Target, Peptidase M15-like protein: MITSKHFTEKEFQKCTPSCSLQDMDQGFINQLDELRKEAGIPLVLSSAYRSPAWEKSKGRSGDGDHPQKKGVDIRCNTSANRYKILKAAYKLGIRRIGIAKTYIHIGSGDNLPDDVAWMY

Starting minibinder: SSGLTDEEYEEAMEEYVKVVAKYAKIWAKDQRAIGNPGITVDSEDFKEYVNEELDMFEDRYPDMTEEQKEEFREKIKARVRQ

Co-folded model of the target and the binder:
């Protein structure tokens, strides 16, 4: 059973696509809990687990962080919160970061390029 | 057939529009504070912001017509203008 100190089942149900905390990798959830603690702000998830089939239906490979259960998109709408999340992610050694206007992606998927920060 | 009635879709859209407008106001205020003081609902960066939010909504409702997408955009603009 996958557990989290800071994230509830309802938060995963509200993601797009809807999912469950039980769909996630425990090690990654532990990283996410540490990120919440280090960033010092609430982290609101907009996306988490995405099945390989769902990803392929959107034109993606299906091998990314989200289908590997090791990725989330965190709603992020201010420069200050973006800075806090990025600073915490780097300090914690999170190796895959995507930056959009409305969210930050963090991921630790296997067999993917590491130490990358990209823009959408 | 998505499994939702027209009424259920409209309720879902209205709830999402409320959330997006709230965050868009926060985002626009932050943008003005840090170096984009002229940002309005007509600014290109604001349009891109709204399109990111629309893309996420469209992921749940992939059969949205262009008219429904424009309704989404207009509802966001209207709420932010207030």

All structures and binding outcomes here came from prediction, and none was measured.

The first candidate, D59->H, seemed to do nothing to predicted binding. In the binder's second helix, D59 had rested against target W54 and K58 and formed a salt bridge with the lysine. Histidine lay against target T16 and W54 instead, which suggested that the bridge was replaceable. The starting design remained the incumbent, the best design so far.

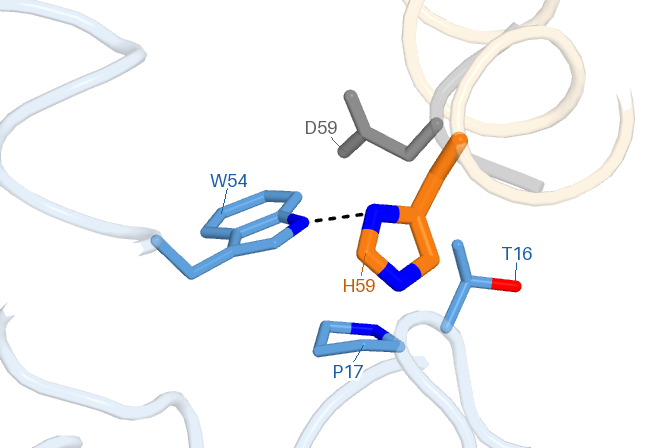
D59->H near target T16, P17 and W54, with the old binder laid onto the new pose, the old side chain gray, the new one orange and target residues blue. Each close-up shows one of several predicted models, with close polar atoms joined by dashes; only those that persist from model to model count as bonds in the text.

Together, I26->K and E52->I made for a worse predicted binder. In the first helix, I26 had only grazed target T78, whereas E52, in the second, had hydrogen-bonded to the backbone of target K101 and T102 and to the T102 side chain. The candidate could not be placed reliably on the target. Isoleucine's inability to make those bonds was a likely cause, though neither replacement was tested alone.

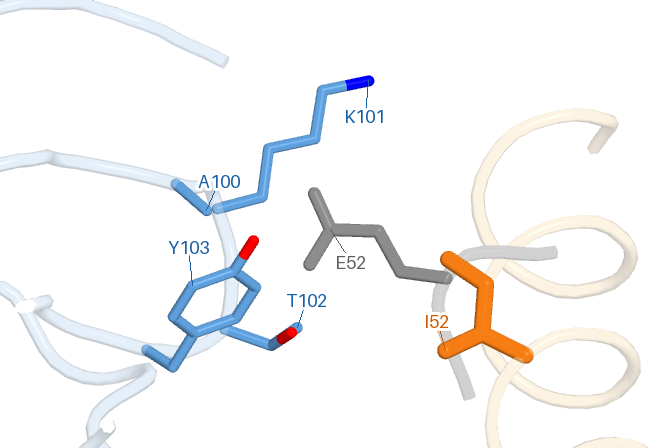
E52->I beside target A100, K101, T102 and Y103.

The modeled complex suggested that Y49->W left binding about level with the incumbent's. At this second-helix position, tryptophan preserved tyrosine's hydrogen bond to target N77 and its packing against T102, but not against K101. Binder D59 also lost touch with target W54. Either large, hydrogen-bonding ring apparently served, and Y49 was retained.

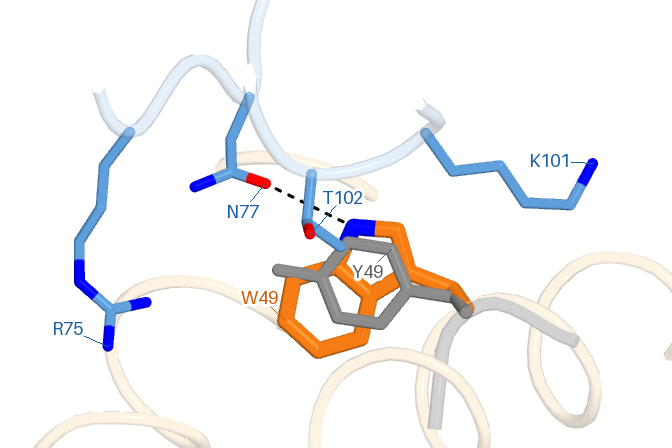
Y49->W among target R75, N77, K101 and T102.

The W27->T replacement seemed to hurt predicted binding. W27, in the first helix, had leaned on target N77, and with threonine the binder's placement became uncertain. A small, branched side chain probably could not cover the same surface as the broad indole ring.

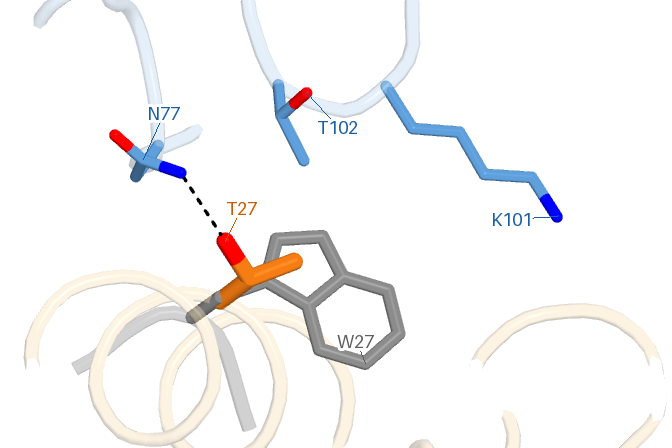
W27->T with target N77, K101 and T102.

Against the target, D59->I gave a poorer binder in the prediction. No dependable arrangement emerged to show what became of the contacts with target W54 and K58. Since histidine had given up the salt bridge without penalty, lost charge alone was an unlikely explanation. The site perhaps preferred a polar side chain to a branched hydrocarbon.

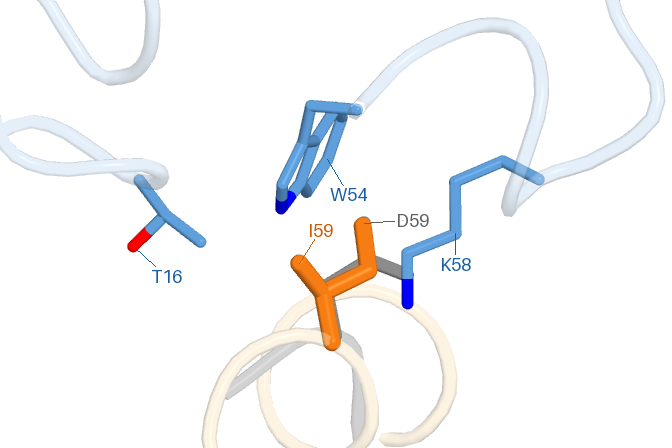
D59->I laid onto the earlier design's pose, near target T16, W54 and K58.

Modeling indicated that D30->E, E52->D and R60->F jointly loosened binding. D30, in the first helix, had nestled against target T78 and S79, hydrogen-bonding to the serine's backbone and side chain. R60, in the second, had merely brushed target C15 and T16. The new complex was uncertain. Both acids kept their charge but changed length, which may have misaligned their hydrogen bonds, although the phenylalanine could also have contributed.

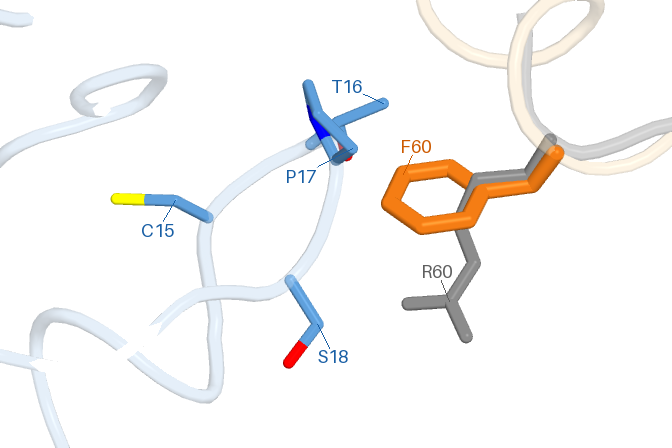
R60->F laid onto the earlier design's pose, near target C15, T16, P17 and S18.

On its own, D30->N appeared to weaken predicted binding, and it left the binder without a well-defined position. Asparagine has nearly the shape of aspartate but carries a neutral amide. The backbone NH and hydroxyl of target S79 therefore seemed to favor a charged hydrogen-bond acceptor.

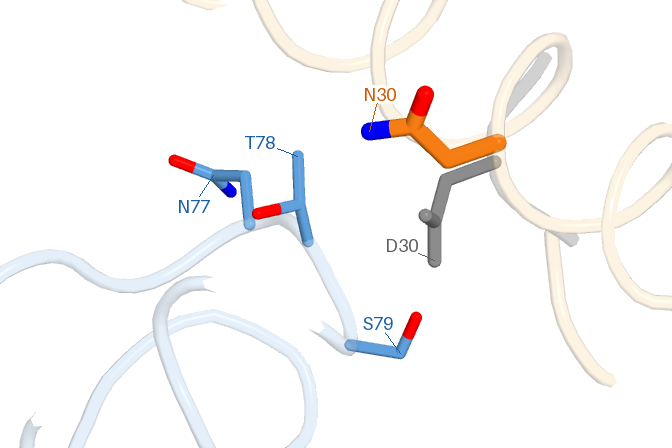
D30->N laid onto the earlier design's pose, beside target N77, T78 and S79.

Y49->H produced a binder computed to be worse than the incumbent. Tyrosine and tryptophan had both reached target N77 while packing against T102, but histidine's contacts could not be assigned with confidence. Its smaller ring may have been unable to do both jobs.

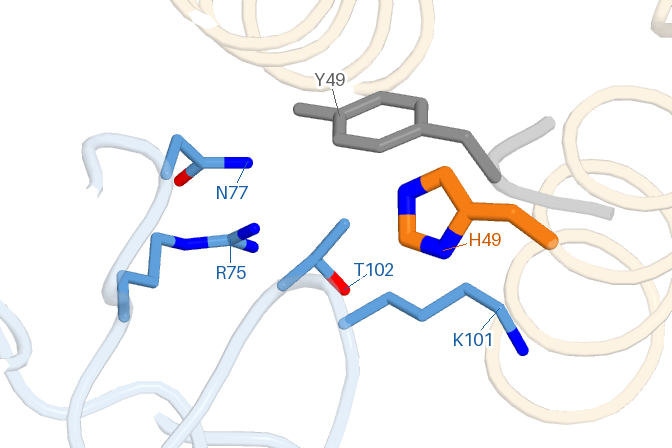
Y49->H among target R75, N77, K101 and T102.

The modeled complex suggested that T40->N tightened binding. This binder loop position made no lasting contact with the target before or after, and elsewhere binder D59 stopped packing against target K58. The contacts did not explain the gain. The candidate became the incumbent, carrying N40 forward.

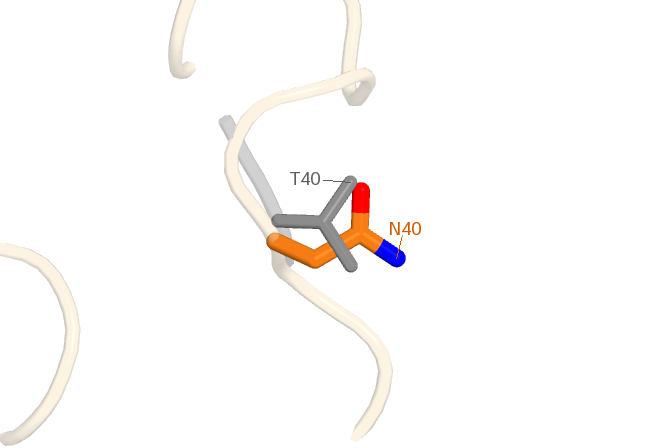
T40->N, with no target residue close enough to draw.

The pair Y23->W and G38->D seemed to help predicted binding. In the first helix, W23 lay against target R75 and N77 just as tyrosine had, while loop position 38 had no stable target contact in either form. A broader ring or an altered loop might have mattered, but their effects could not be separated. Both replacements entered the incumbent.

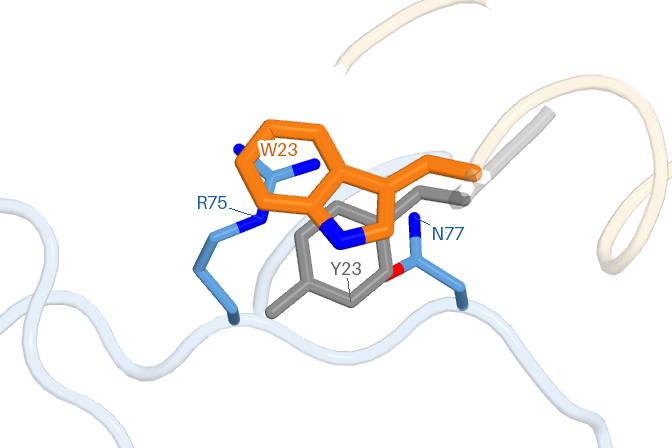
Y23->W beside target R75 and N77.

E14->D made for an essentially unchanged binder in the prediction. Neither acid engaged the target consistently from this first-helix position, so shortening the side chain presumably disturbed little. The incumbent kept E14.

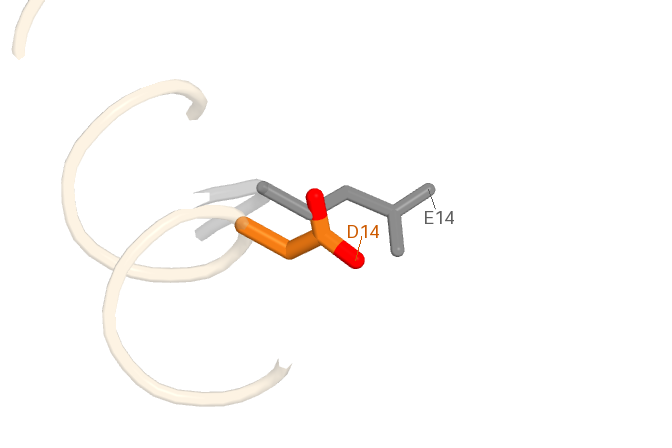
E14->D, with no target residue close enough to draw.

The model indicated that D30->G, E48->R and E53->A greatly loosened binding. In the second helix, E48 had formed a salt bridge with target K101, and E53 another with target R75. The candidate, which had no reliable placement, removed both acids along with the carboxylate that held target S79. Arginine may also have repelled the lysine, but the blame could not be divided.

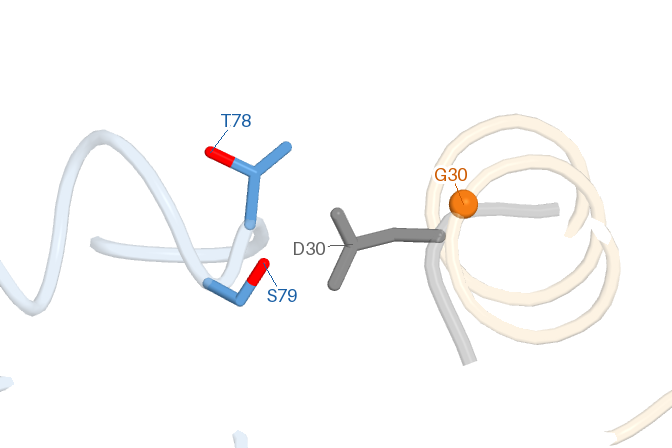
D30->G laid onto the earlier design's pose, beside target T78 and S79.

Combining W27->H, D30->I and E52->F seemed to hurt predicted binding badly. Binder W27 had by then only skimmed target N77 and K101, while D30 and E52 still made their hydrogen bonds. The new contacts were unresolved. Setting hydrophobic side chains against the target's backbone donors was a plausible cause, without singling out any one replacement.

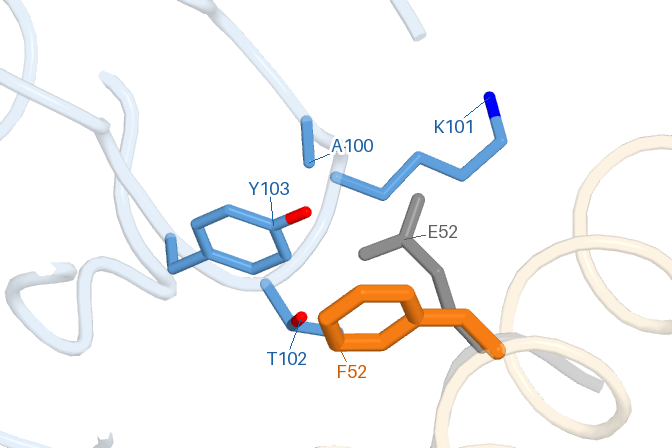
E52->F laid onto the earlier design's pose, near target A100, K101, T102 and Y103.

Against the target, W23->Q made for a far better predicted binder. Where tryptophan had simply packed, glutamine formed hydrogen bonds with target N77, including one involving the backbone. Binder W27 and Y49 also settled against N77, and binder D45 gained a salt bridge to target K101. A slimmer, polar residue apparently suited this polar patch and let its neighbors sit closer. Q23 joined the incumbent.

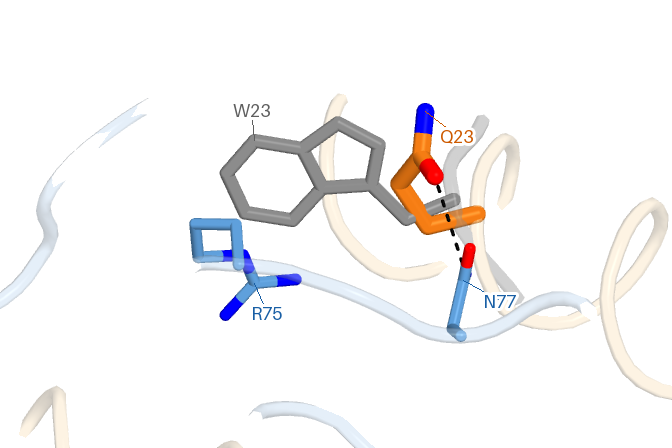
W23->Q beside target R75 and N77.

Modeling suggested that D45->W, E52->N and M56->S, all in the second helix, sharply weakened binding relative to the incumbent. D45 had paired with target K101, E52 had gripped the target loop from A100 to T102, and M56 had lain against target Y103. No trustworthy complex emerged. Lost charge, shorter reach and reduced hydrophobic packing could each have played a part.

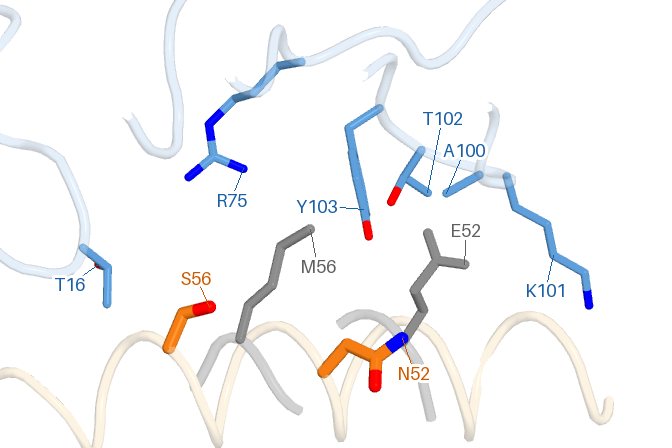
E52->N and M56->S with target T16, R75 and A100 through Y103.

The replacements I26->N, E52->T and R60->N appeared to do severe harm to predicted binding. In the incumbent, I26 had lightly touched target T78, and R60 had hydrogen-bonded to target T16. The candidate's own placement was doubtful. Threonine was probably too short to reproduce the hydrogen bonds of E52, although the accompanying replacements again prevented a clean attribution.

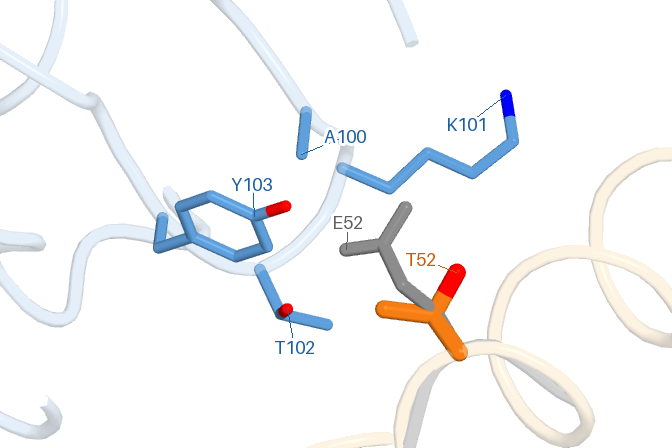
E52->T laid onto the earlier design's pose, near target A100, K101, T102 and Y103.

Together, T5->S, Y16->S and Q23->D yielded a better predicted binder. Binder positions 5, in a loop, and 16, in the first helix, had no persistent target contact before or after. D23 kept the backbone hydrogen bond with target N77, gave up the other, and gained a salt bridge to target R75. That charge pairing was a plausible source of the gain, but it was not isolated. All three replacements were carried forward.

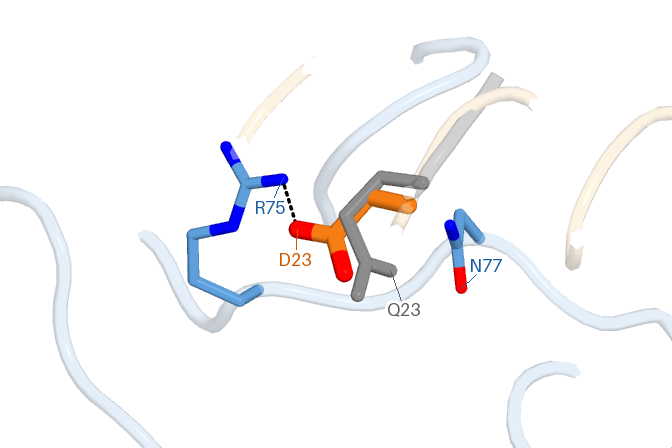
Q23->D beside target R75 and N77.

This last incumbent was the best design overall: SSGLSDEEYEEAMEESVKVVAKDAKIWAKDQRAIGNPDINVDSEDFKEYVNEELDMFEDRYPDMTEEQKEEFREKIKARVRQ

It differed from the start by T5->S, Y16->S, Y23->D, G38->D and T40->N. It was predicted to bind far better than the starting design, through a confidently modeled interface.

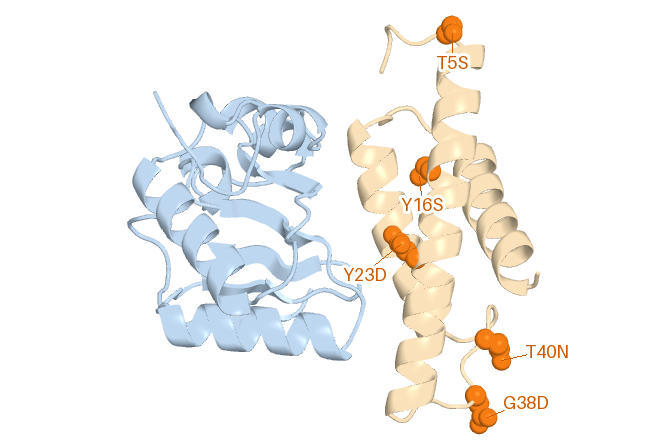
The whole final complex, with the target pale blue, the binder pale orange and the side chains that differ from the start as orange spheres.

Overall, the predictions favored two binder helices presenting acids to the target's basic side chains and loop backbones. Aspartate at binder position 30 held target S79, and even asparagine was a poorer substitute. Glutamate at 52 held target K101 and T102, and every candidate that replaced it fared worse, though always alongside other replacements. Binder D45 and E48 paired with target K101, and binder E53 with target R75, but these too were replaced only in combinations.

Around target N77, the predictions favored a compact polar residue at binder position 23, either glutamine or, in the best design, aspartate. They also favored keeping large rings nearby, with tryptophan at 27 and tyrosine or tryptophan at 49. Binder position 59 accepted aspartate or histidine. The choices to avoid, by these predictions, were shrinking the side chains at 27 and 49, placing isoleucine at 59, and stripping away the acids that faced target R75, S79, K101 and T102.